# An antibody Fv against Immunity protein 74

This site on Immunity protein 74, from Bacillota, mixes acidic and polar side chains with hydrophobic strand residues. An antibody covering it must replace the water around the polar groups while fitting closely against the greasy ones.

Target: MKITGGSNYIKFDLENGYVLKANGEMLVGNKFAVYRDSMKFWEAPHQNEEITEAQIIDIIEKVKRNTSNGTVQILFD

Starting Fv: VH: EVQLLESGGGLVQPGGSLRLSCAASGFTLSSYRMAWVRQAPGKGLEWVSLLFPYIREPYYADSVKGRFTISRDNSKNTLFLQMNRLRVEDTAVYFCVRYLQEVGRYFGLWGRGTLVTVSS VL: DIQMTQSPSTLSASVGDRVTMTCRASQTVYDDLAWYQQKPGKAPKLLIYQASTLQSGIPSRFSGSGSGTEFTLTISSLQPDDVATYYCQQAAIGTTFGLGTKVEIK

Co-folded model of the target and the binder:
């Protein structure tokens, strides 16, 4: 899973054709708070599909296991 | 129907303490990002503190860190701001605010405010 | 920290005038900017968020524009109900408000 983002969003690229863009905010101490209530729709070509709770949980678990060189701690709200 | 109502403001001496309450109605407070924003008389707005639904750590402006504590009581649907070691510069109207859903970061719902005056 | 500078401090115009006011950030805030209206003795009201998105229930005579460091709030035809102080807010890193622009009718 590939993670990218900006000042107010994060993208979870599952590397299987599914990418989720979620809203969030940068916090003090190199932390990024992901807004779970914005985790709703996949990016094109899957934009008409709504993400399920099981898929949200799977992304959260993959983030917890991700040890790539991320200097930002990702929190799910 | 959906509203926030602050209470607990008043006159207090420097070094004193005060606890503000914000009663929420028409929605479940614990499901939303909530904050306190203050405005000194005749001045602009200052963000004070933020409480998340699920992230356990509260966030504070540097000007109040270590003196103020944000909390909530889910059974009462009420947000609190405990203010200790009050200073004259803490004199302000304190607003309870709810962030926009999904977008976050912006304040779509405001209470009426409660005045805190810190003076000898 | 990001400093927000609003200009002018006070703006005086006639009913029906097009009025503009500006908000400048000390560093880029991307499009992470909101505008609020506050009348005396009242809480602020959100007008615009993400630079240009109009909040539900806000009259279409209000519009926002800009990105990066320069932002503008425009009232296309000033009404008596628009007499207020207007604040910008950056949300790119934490939250910082400008000092406001007071709008008056001549």

All structures and binding outcomes here are computed rather than measured, and may be mistaken. Numbering is sequential along each chain. Antibody residues are marked HC (heavy chain) or LC (light chain), and unmarked residues belong to the target. Each mutant is compared with the parent, the best design so far, and its replacements are kept only if it becomes the new parent.

## HC CDR3, LC CDR1 and their surroundings

Problem: What does shortening an acid, HC Glu102→Asp, do?

Solution: Predicted binding is improved, and this mutant becomes the parent. HC Asp102 keeps the backbone hydrogen bond to Asn23 but loses the salt bridge to Lys40, while LC Ile93 gains contact with Met26. These contacts do not clearly explain the gain.

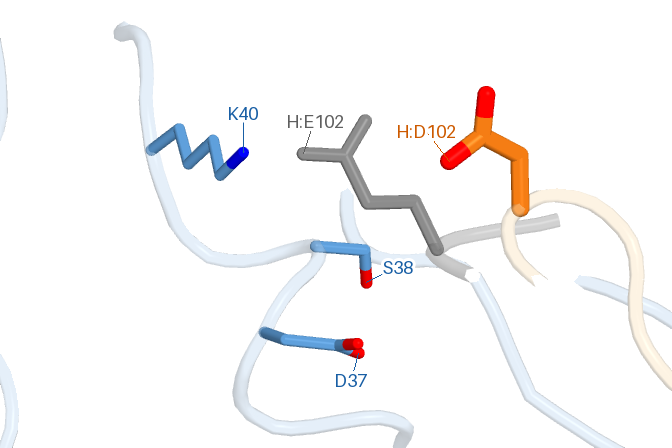
HC Glu102→Asp beside Asp37, Ser38 and Lys40, with the old side chain gray, the new one orange and target residues blue. In every panel, a dashed line is a polar contact in that particular model; some don't hold up in repeat predictions, and the text doesn't count them.

Problem: How does HC Leu50→Phe fare together with HC Arg105→His?

Solution: Predicted binding is greatly reduced, with no reliable pose. In the parent, HC Leu50 grazes Glu25 and Leu27, and HC Arg105 lies against Asn8 and Glu25. Either new ring might crowd that surface.

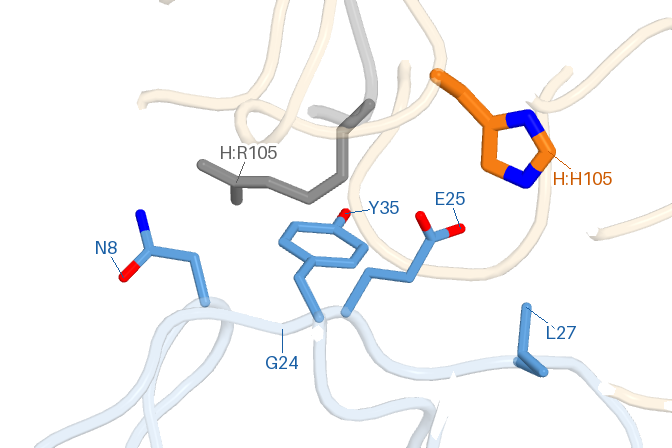
HC Arg105→His near Asn8, Glu25 and Tyr35.

Problem: What follows from removing a charge with LC Asp32→Asn?

Solution: The mutant is inferior by the computed score. The amide keeps the acid's hydrogen bonds to Ser7 and Asn8 and adds packing on Asn8, while LC Ile93 loses Val28. Such similar contacts leave the cause unclear.

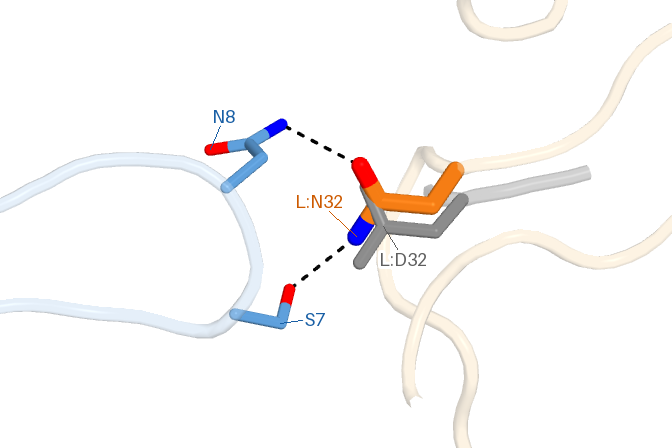
LC Asp32→Asn with Ser7 and Asn8.

## HC CDR2 and neighbouring loops

Problem: What is the effect of HC Phe52→Trp, HC Ile55→Gln, LC Tyr30→Gly and LC Asp32→Tyr?

Solution: Predicted binding is sharply reduced, and the pose is uncertain. HC Phe52 and HC Ile55 originally cover Leu27, Ala33, Leu75 and Phe76 between them, a hydrophobic patch that may suit neither a larger ring nor an amide. The LC replacements also remove side chains touching Ser7 and Asn8, so the cause cannot be isolated.

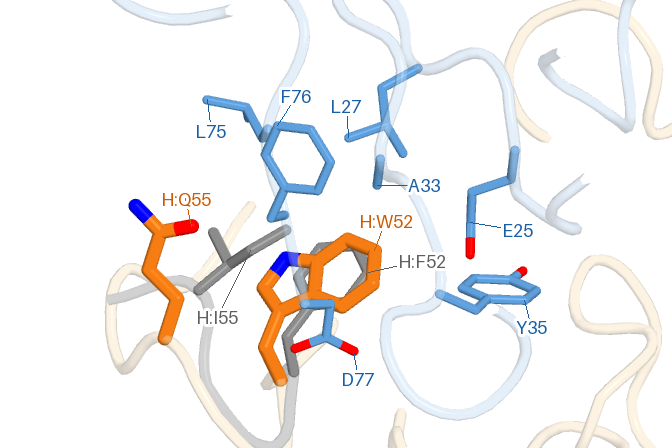
HC Phe52→Trp and HC Ile55→Gln, laid onto the parent's pose, near Leu27, Ala33, Leu75 and Asp77.

Problem: How does the interface respond to HC Tyr54→Phe, HC Tyr59→Phe, HC Gly104→Phe and LC Ile93→Pro?

Solution: This mutant is far inferior by the computed score and has no dependable pose. The parent's two tyrosines touch Asp77, Leu27 and Lys31, HC Gly104 skims Tyr35, and LC Ile93 rests on Met26 and Val28. Replacing glycine or introducing proline could distort a loop, though neither is tested alone.

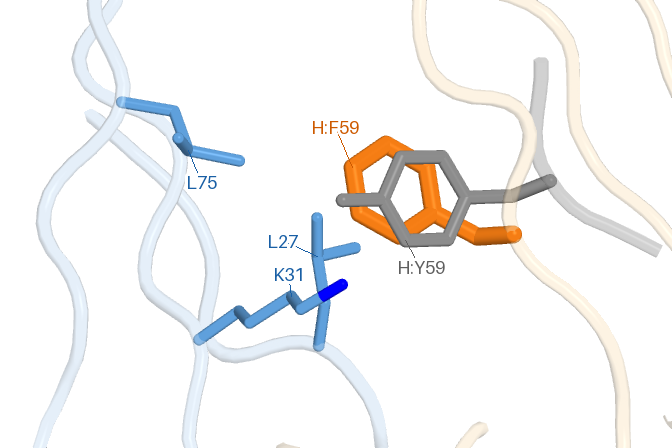
HC Tyr59→Phe beside Leu27, Lys31 and Leu75.

Problem: What happens with HC Pro53→Lys and HC Arg105→Gly?

Solution: Predicted binding is improved, giving a new parent. Where proline only packed on Asp77, HC Lys53 adds a backbone hydrogen bond to it and a salt bridge to Asp37. Unlike proline, lysine has a backbone NH to donate. HC Gly105 gives up packing on Asn8 and Glu25, HC Gly104 gains a backbone hydrogen bond to Tyr35, and HC Arg33 switches from Asp77 to Glu25. Either replacement may contribute.

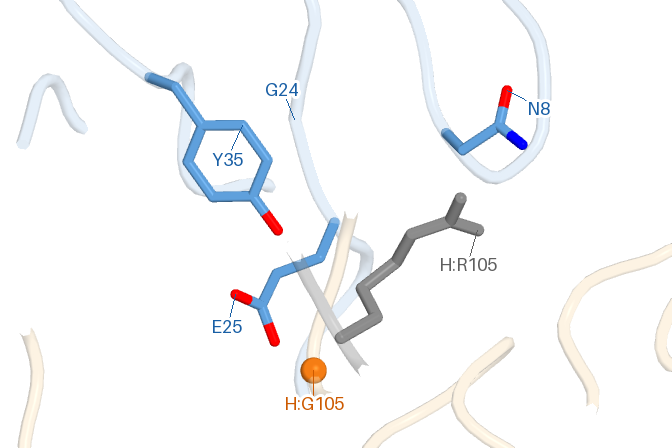
HC Arg105→Gly near Asn8, Glu25 and Tyr35.

## The CDR3 loops and their partners

Problem: What does adding a side chain, LC Gly94→Asp, do?

Solution: Predicted binding is greatly reduced. The glycine's backbone hydrogen bond to the Met26 backbone disappears, and the aspartate lies against Val28. A carboxylate probably fits poorly on this hydrophobic strand edge.

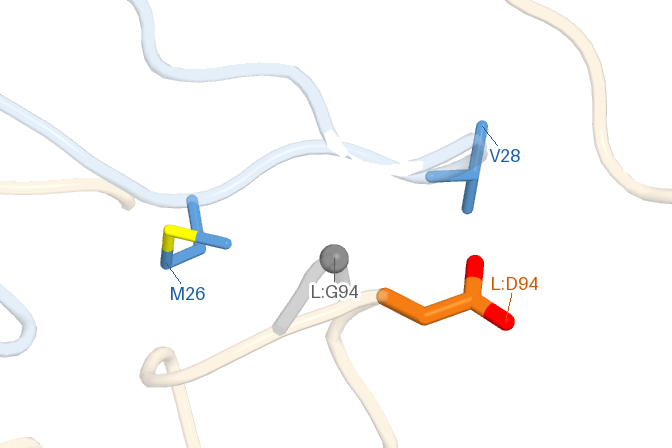
LC Gly94→Asp with Met26 and Val28.

Problem: How does HC Tyr99→Arg fare alongside LC Asp32→Asn?

Solution: The pair is superior by the computed score and is carried forward. The tyrosine had no steady target contact, whereas HC Arg99 forms a salt bridge with Glu25 and a hydrogen bond to Tyr35. HC Arg33 returns to Asp77, so each acid has its own arginine. LC Asn32 keeps the bonds to Ser7 and Asn8. Since it was unfavorable alone in an earlier parent, HC Arg99 is the likelier source of the gain.

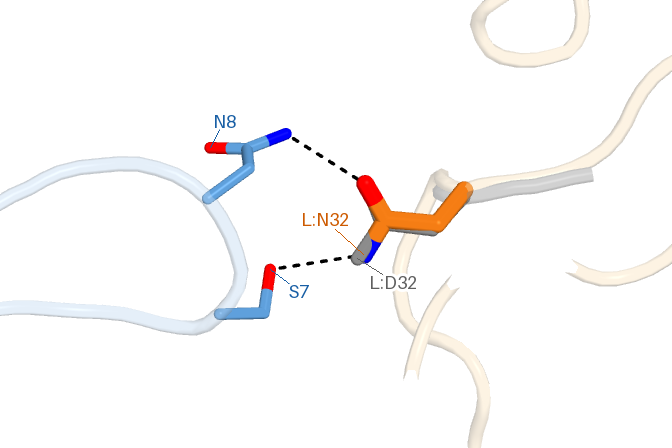
LC Asp32→Asn beside Ser7 and Asn8.

Problem: What comes of HC Lys53→Pro, HC Asp102→Glu, HC Phe107→Tyr and LC Ile93→Leu?

Solution: Predicted binding is reduced. Proline forfeits the Asp37 salt bridge and the Asp77 backbone bond, and LC Leu93 holds Met26 but not Val28. HC Glu102 reaches Lys40 but leaves Tyr35, while HC position 107 still has no steady contact. The losses plausibly outweigh the restored salt bridge.

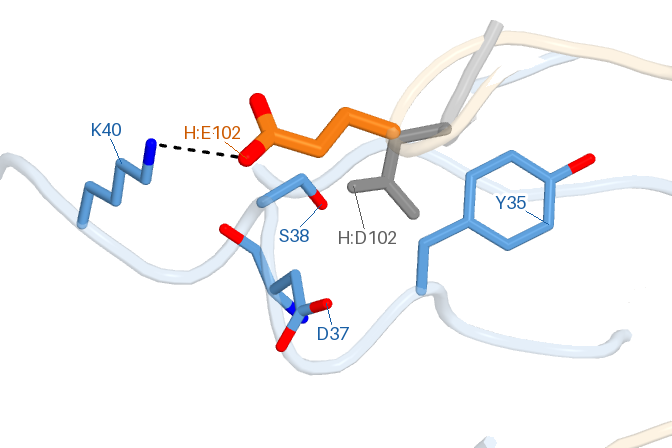
HC Asp102→Glu among Tyr35, Asp37, Ser38 and Lys40.

Problem: HC Asp102 sits near the like-charged Asp37, so what does HC Asp102→Thr do?

Solution: It is inferior by the computed score. Threonine removes the charge clash and keeps the backbone bond to Asn23, but packs on Asp37 instead of Tyr35. The fit against Tyr35 may matter more than the repulsion.

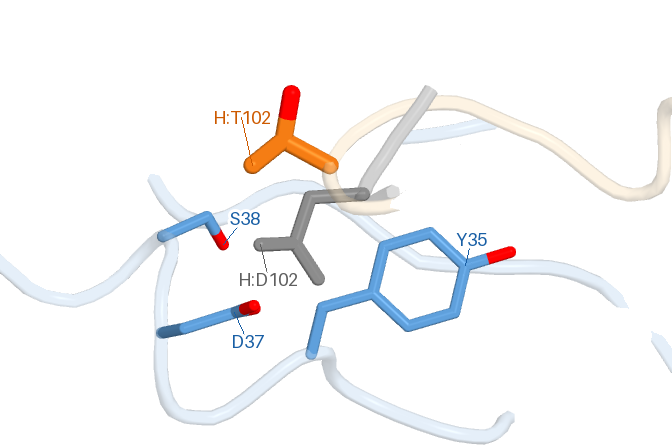
HC Asp102→Thr with Tyr35, Asp37 and Ser38.

## Across both chains

Problem: What results from HC Tyr59→His, HC Val103→Ile, LC Asp31→Asn and LC Ala92→Leu?

Solution: Predicted binding is improved, and all four pass into the new parent. LC Leu92 packs on Met26, which alanine only brushed, plausibly burying more hydrophobic surface. HC His59 keeps Leu27 but loses Val28, HC Ile103 remains peripheral, and LC Asn31 preserves a hydrogen bond to Asn8. HC Tyr54 also gains a hydrogen bond to Asp37. No single replacement can be credited.

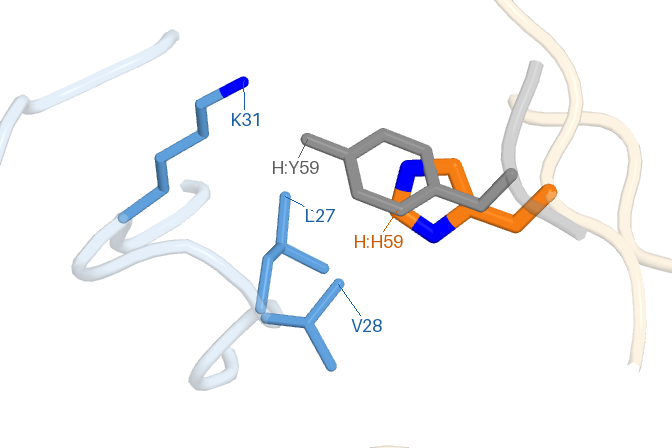
HC Tyr59→His near Leu27, Val28 and Lys31.

Problem: How do HC Ile55→His, HC Arg99→Met, HC Asp102→Gln and LC Asn32→Tyr perform?

Solution: Predicted binding is much reduced, and no trustworthy pose emerges. Methionine cannot reproduce the Glu25 salt bridge, and histidine is a polar substitute against Leu75. The parent's contacts with Tyr35, Ser7 and Asn8 are also put at risk.

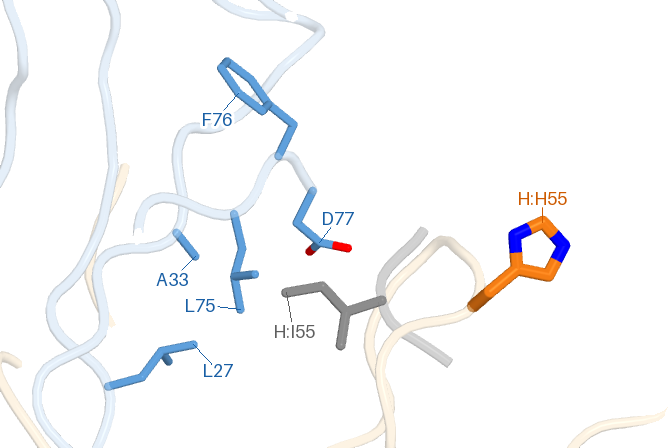
HC Ile55→His, laid onto the parent's pose, near Leu27, Leu75 and Asp77.

Problem: What do the shorter side chains of HC Arg99→Asn and LC Asn32→Ser do?

Solution: The mutant is far inferior by the computed score. Neither new residue holds a steady target contact, so their bonds to Glu25, Tyr35, Ser7 and Asn8 vanish. HC Arg33 leaves Asp77 for Glu25, suggesting that it cannot serve both acids here.

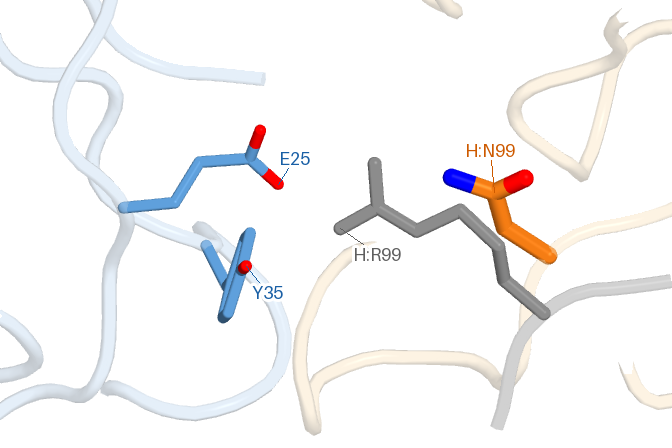
HC Arg99→Asn with Glu25 and Tyr35.

Problem: What is the outcome of HC Arg33→Ser, HC Tyr54→Met, HC Arg99→Asn and HC Gly105→Asn?

Solution: Predicted binding is severely reduced, without a credible pose. The arginines that paired with Asp77 and Glu25 are gone, as is the tyrosine hydroxyl near Asp37, and HC position 105 gains bulk beside Tyr35. Unpartnered acids are a likely cause.

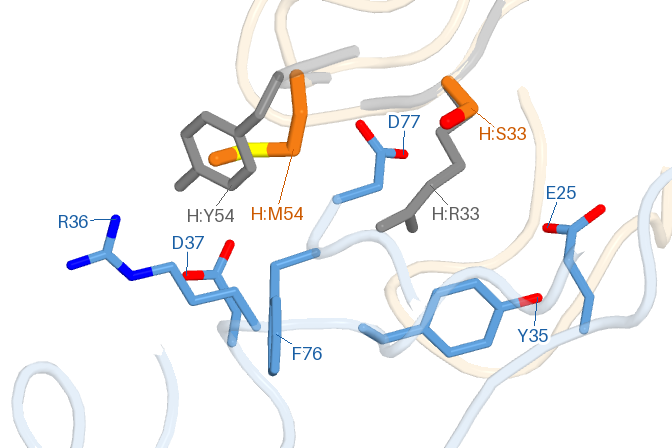
HC Tyr54→Met and HC Arg33→Ser, laid onto the parent's pose, near Glu25, Tyr35, Asp37 and Asp77.

Problem: What happens with HC Lys53→Arg, HC Tyr54→Lys, LC Asn31→Asp and LC Leu92→Ala?

Solution: By the computed score, this mutant is far inferior. HC Arg53 preserves the lysine's bonds, but HC Lys54 loses the Asp37 hydrogen bond and approaches the positive Arg36, where repulsion may contribute. The LC replacements give up the Asn8 hydrogen bond and most of the side-chain packing on Met26.

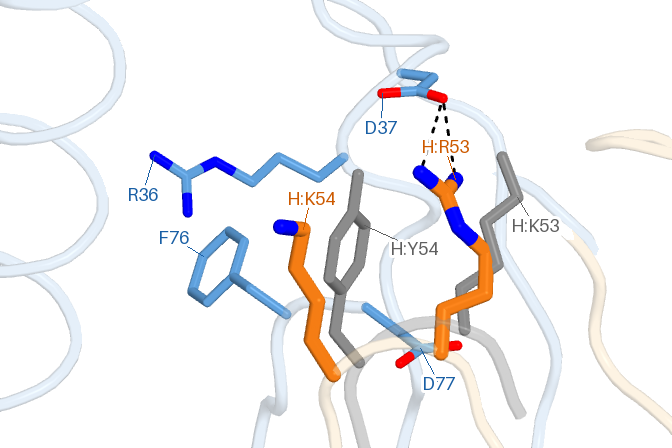
HC Tyr54→Lys and HC Lys53→Arg beside Arg36, Asp37 and Asp77.

Problem: How does HC Arg99→Ala fare with LC Leu92→Met?

Solution: Predicted binding is greatly reduced. Alanine reaches neither Glu25 nor Tyr35, and HC Arg33 again abandons Asp77 for Glu25. LC Met92 packs on Ser7 rather than Met26, so both positions lose their former partners.

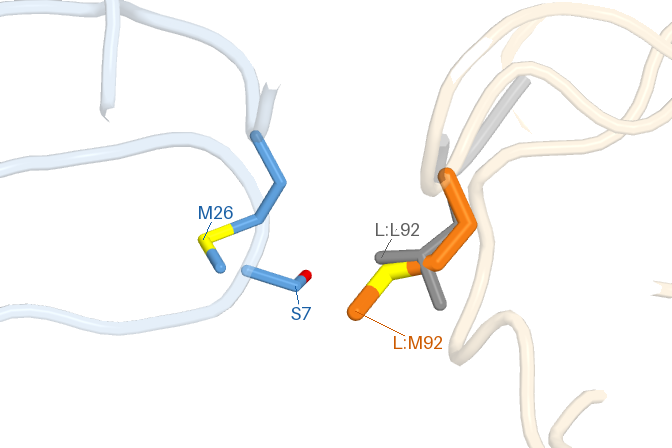
LC Leu92→Met with Ser7 and Met26.

Problem: What is the effect of the reversions HC Arg99→Tyr, HC Asp102→Glu, HC Ile103→Val and LC Leu92→Ala?

Solution: Together they are far inferior by the computed score. HC Tyr99 has no steady contact, and HC Arg33 moves from Asp77 to Glu25. HC Glu102 trades Tyr35 for Asp37 and Ser38, HC Val103 stays marginal, and LC Ala92 only grazes Met26. The recurring arginine shift points to HC position 99, although other replacements always accompany it.

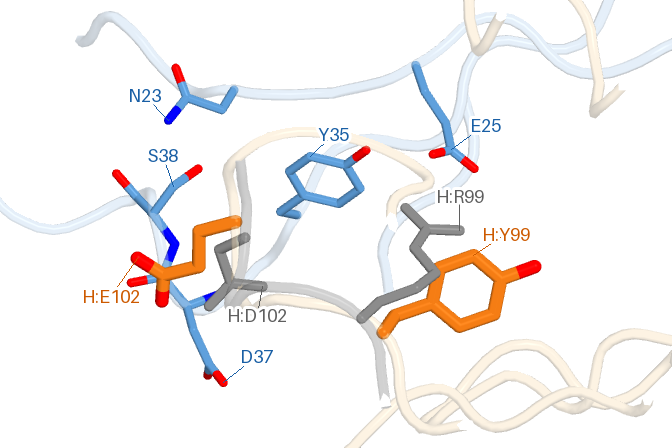
HC Asp102→Glu and HC Arg99→Tyr near Asn23, Glu25, Tyr35 and Asp37.

## What the target wants from a binder

The best design is the parent formed by HC Tyr59→His, HC Val103→Ile, LC Asp31→Asn and LC Ala92→Leu. It also carries HC Lys53, HC Arg99, HC Asp102, HC Gly105 and LC Asn32. Its predicted binding is greatly improved over the start, with a confidently modelled interface.

Final Fv: VH: EVQLLESGGGLVQPGGSLRLSCAASGFTLSSYRMAWVRQAPGKGLEWVSLLFKYIREPHYADSVKGRFTISRDNSKNTLFLQMNRLRVEDTAVYFCVRRLQDIGGYFGLWGRGTLVTVSS VL: DIQMTQSPSTLSASVGDRVTMTCRASQTVYNNLAWYQQKPGKAPKLLIYQASTLQSGIPSRFSGSGSGTEFTLTISSLQPDDVATYYCQQALIGTTFGLGTKVEIK

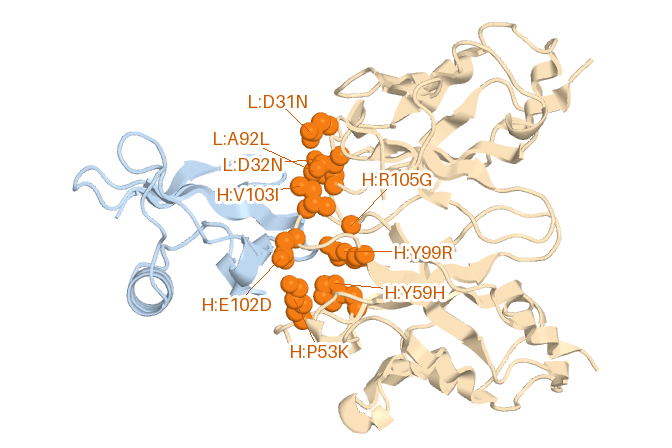
The whole final complex, with the target pale blue, the binder pale orange and side chains that differ from the start as orange spheres.

The predictions favor a separate positive partner for each of three target acids: HC Arg33 for Asp77, HC Lys53 for Asp37 and HC Arg99 for Glu25. The backbone of HC positions 53 to 55 also holds Asp77, and HC Tyr54 hydrogen-bonds to Asp37. At HC position 102, beside Tyr35, aspartate is preferred to glutamate or threonine.

Around this polar network, the favored design places hydrophobic HC Phe52, HC Ile55, LC Leu92 and LC Ile93 against Met26, Leu27, Val28 and Leu75. The amides of LC Asn31 and LC Asn32 supply hydrogen bonds to the Ser7–Asn8 loop.

The predictions argue against aspartate in place of LC Gly94. With less certainty, because the replacements came in groups, they also disfavor removing HC Arg99, restoring HC Pro53, putting polar residues at HC position 55 and placing a positive charge beside Arg36.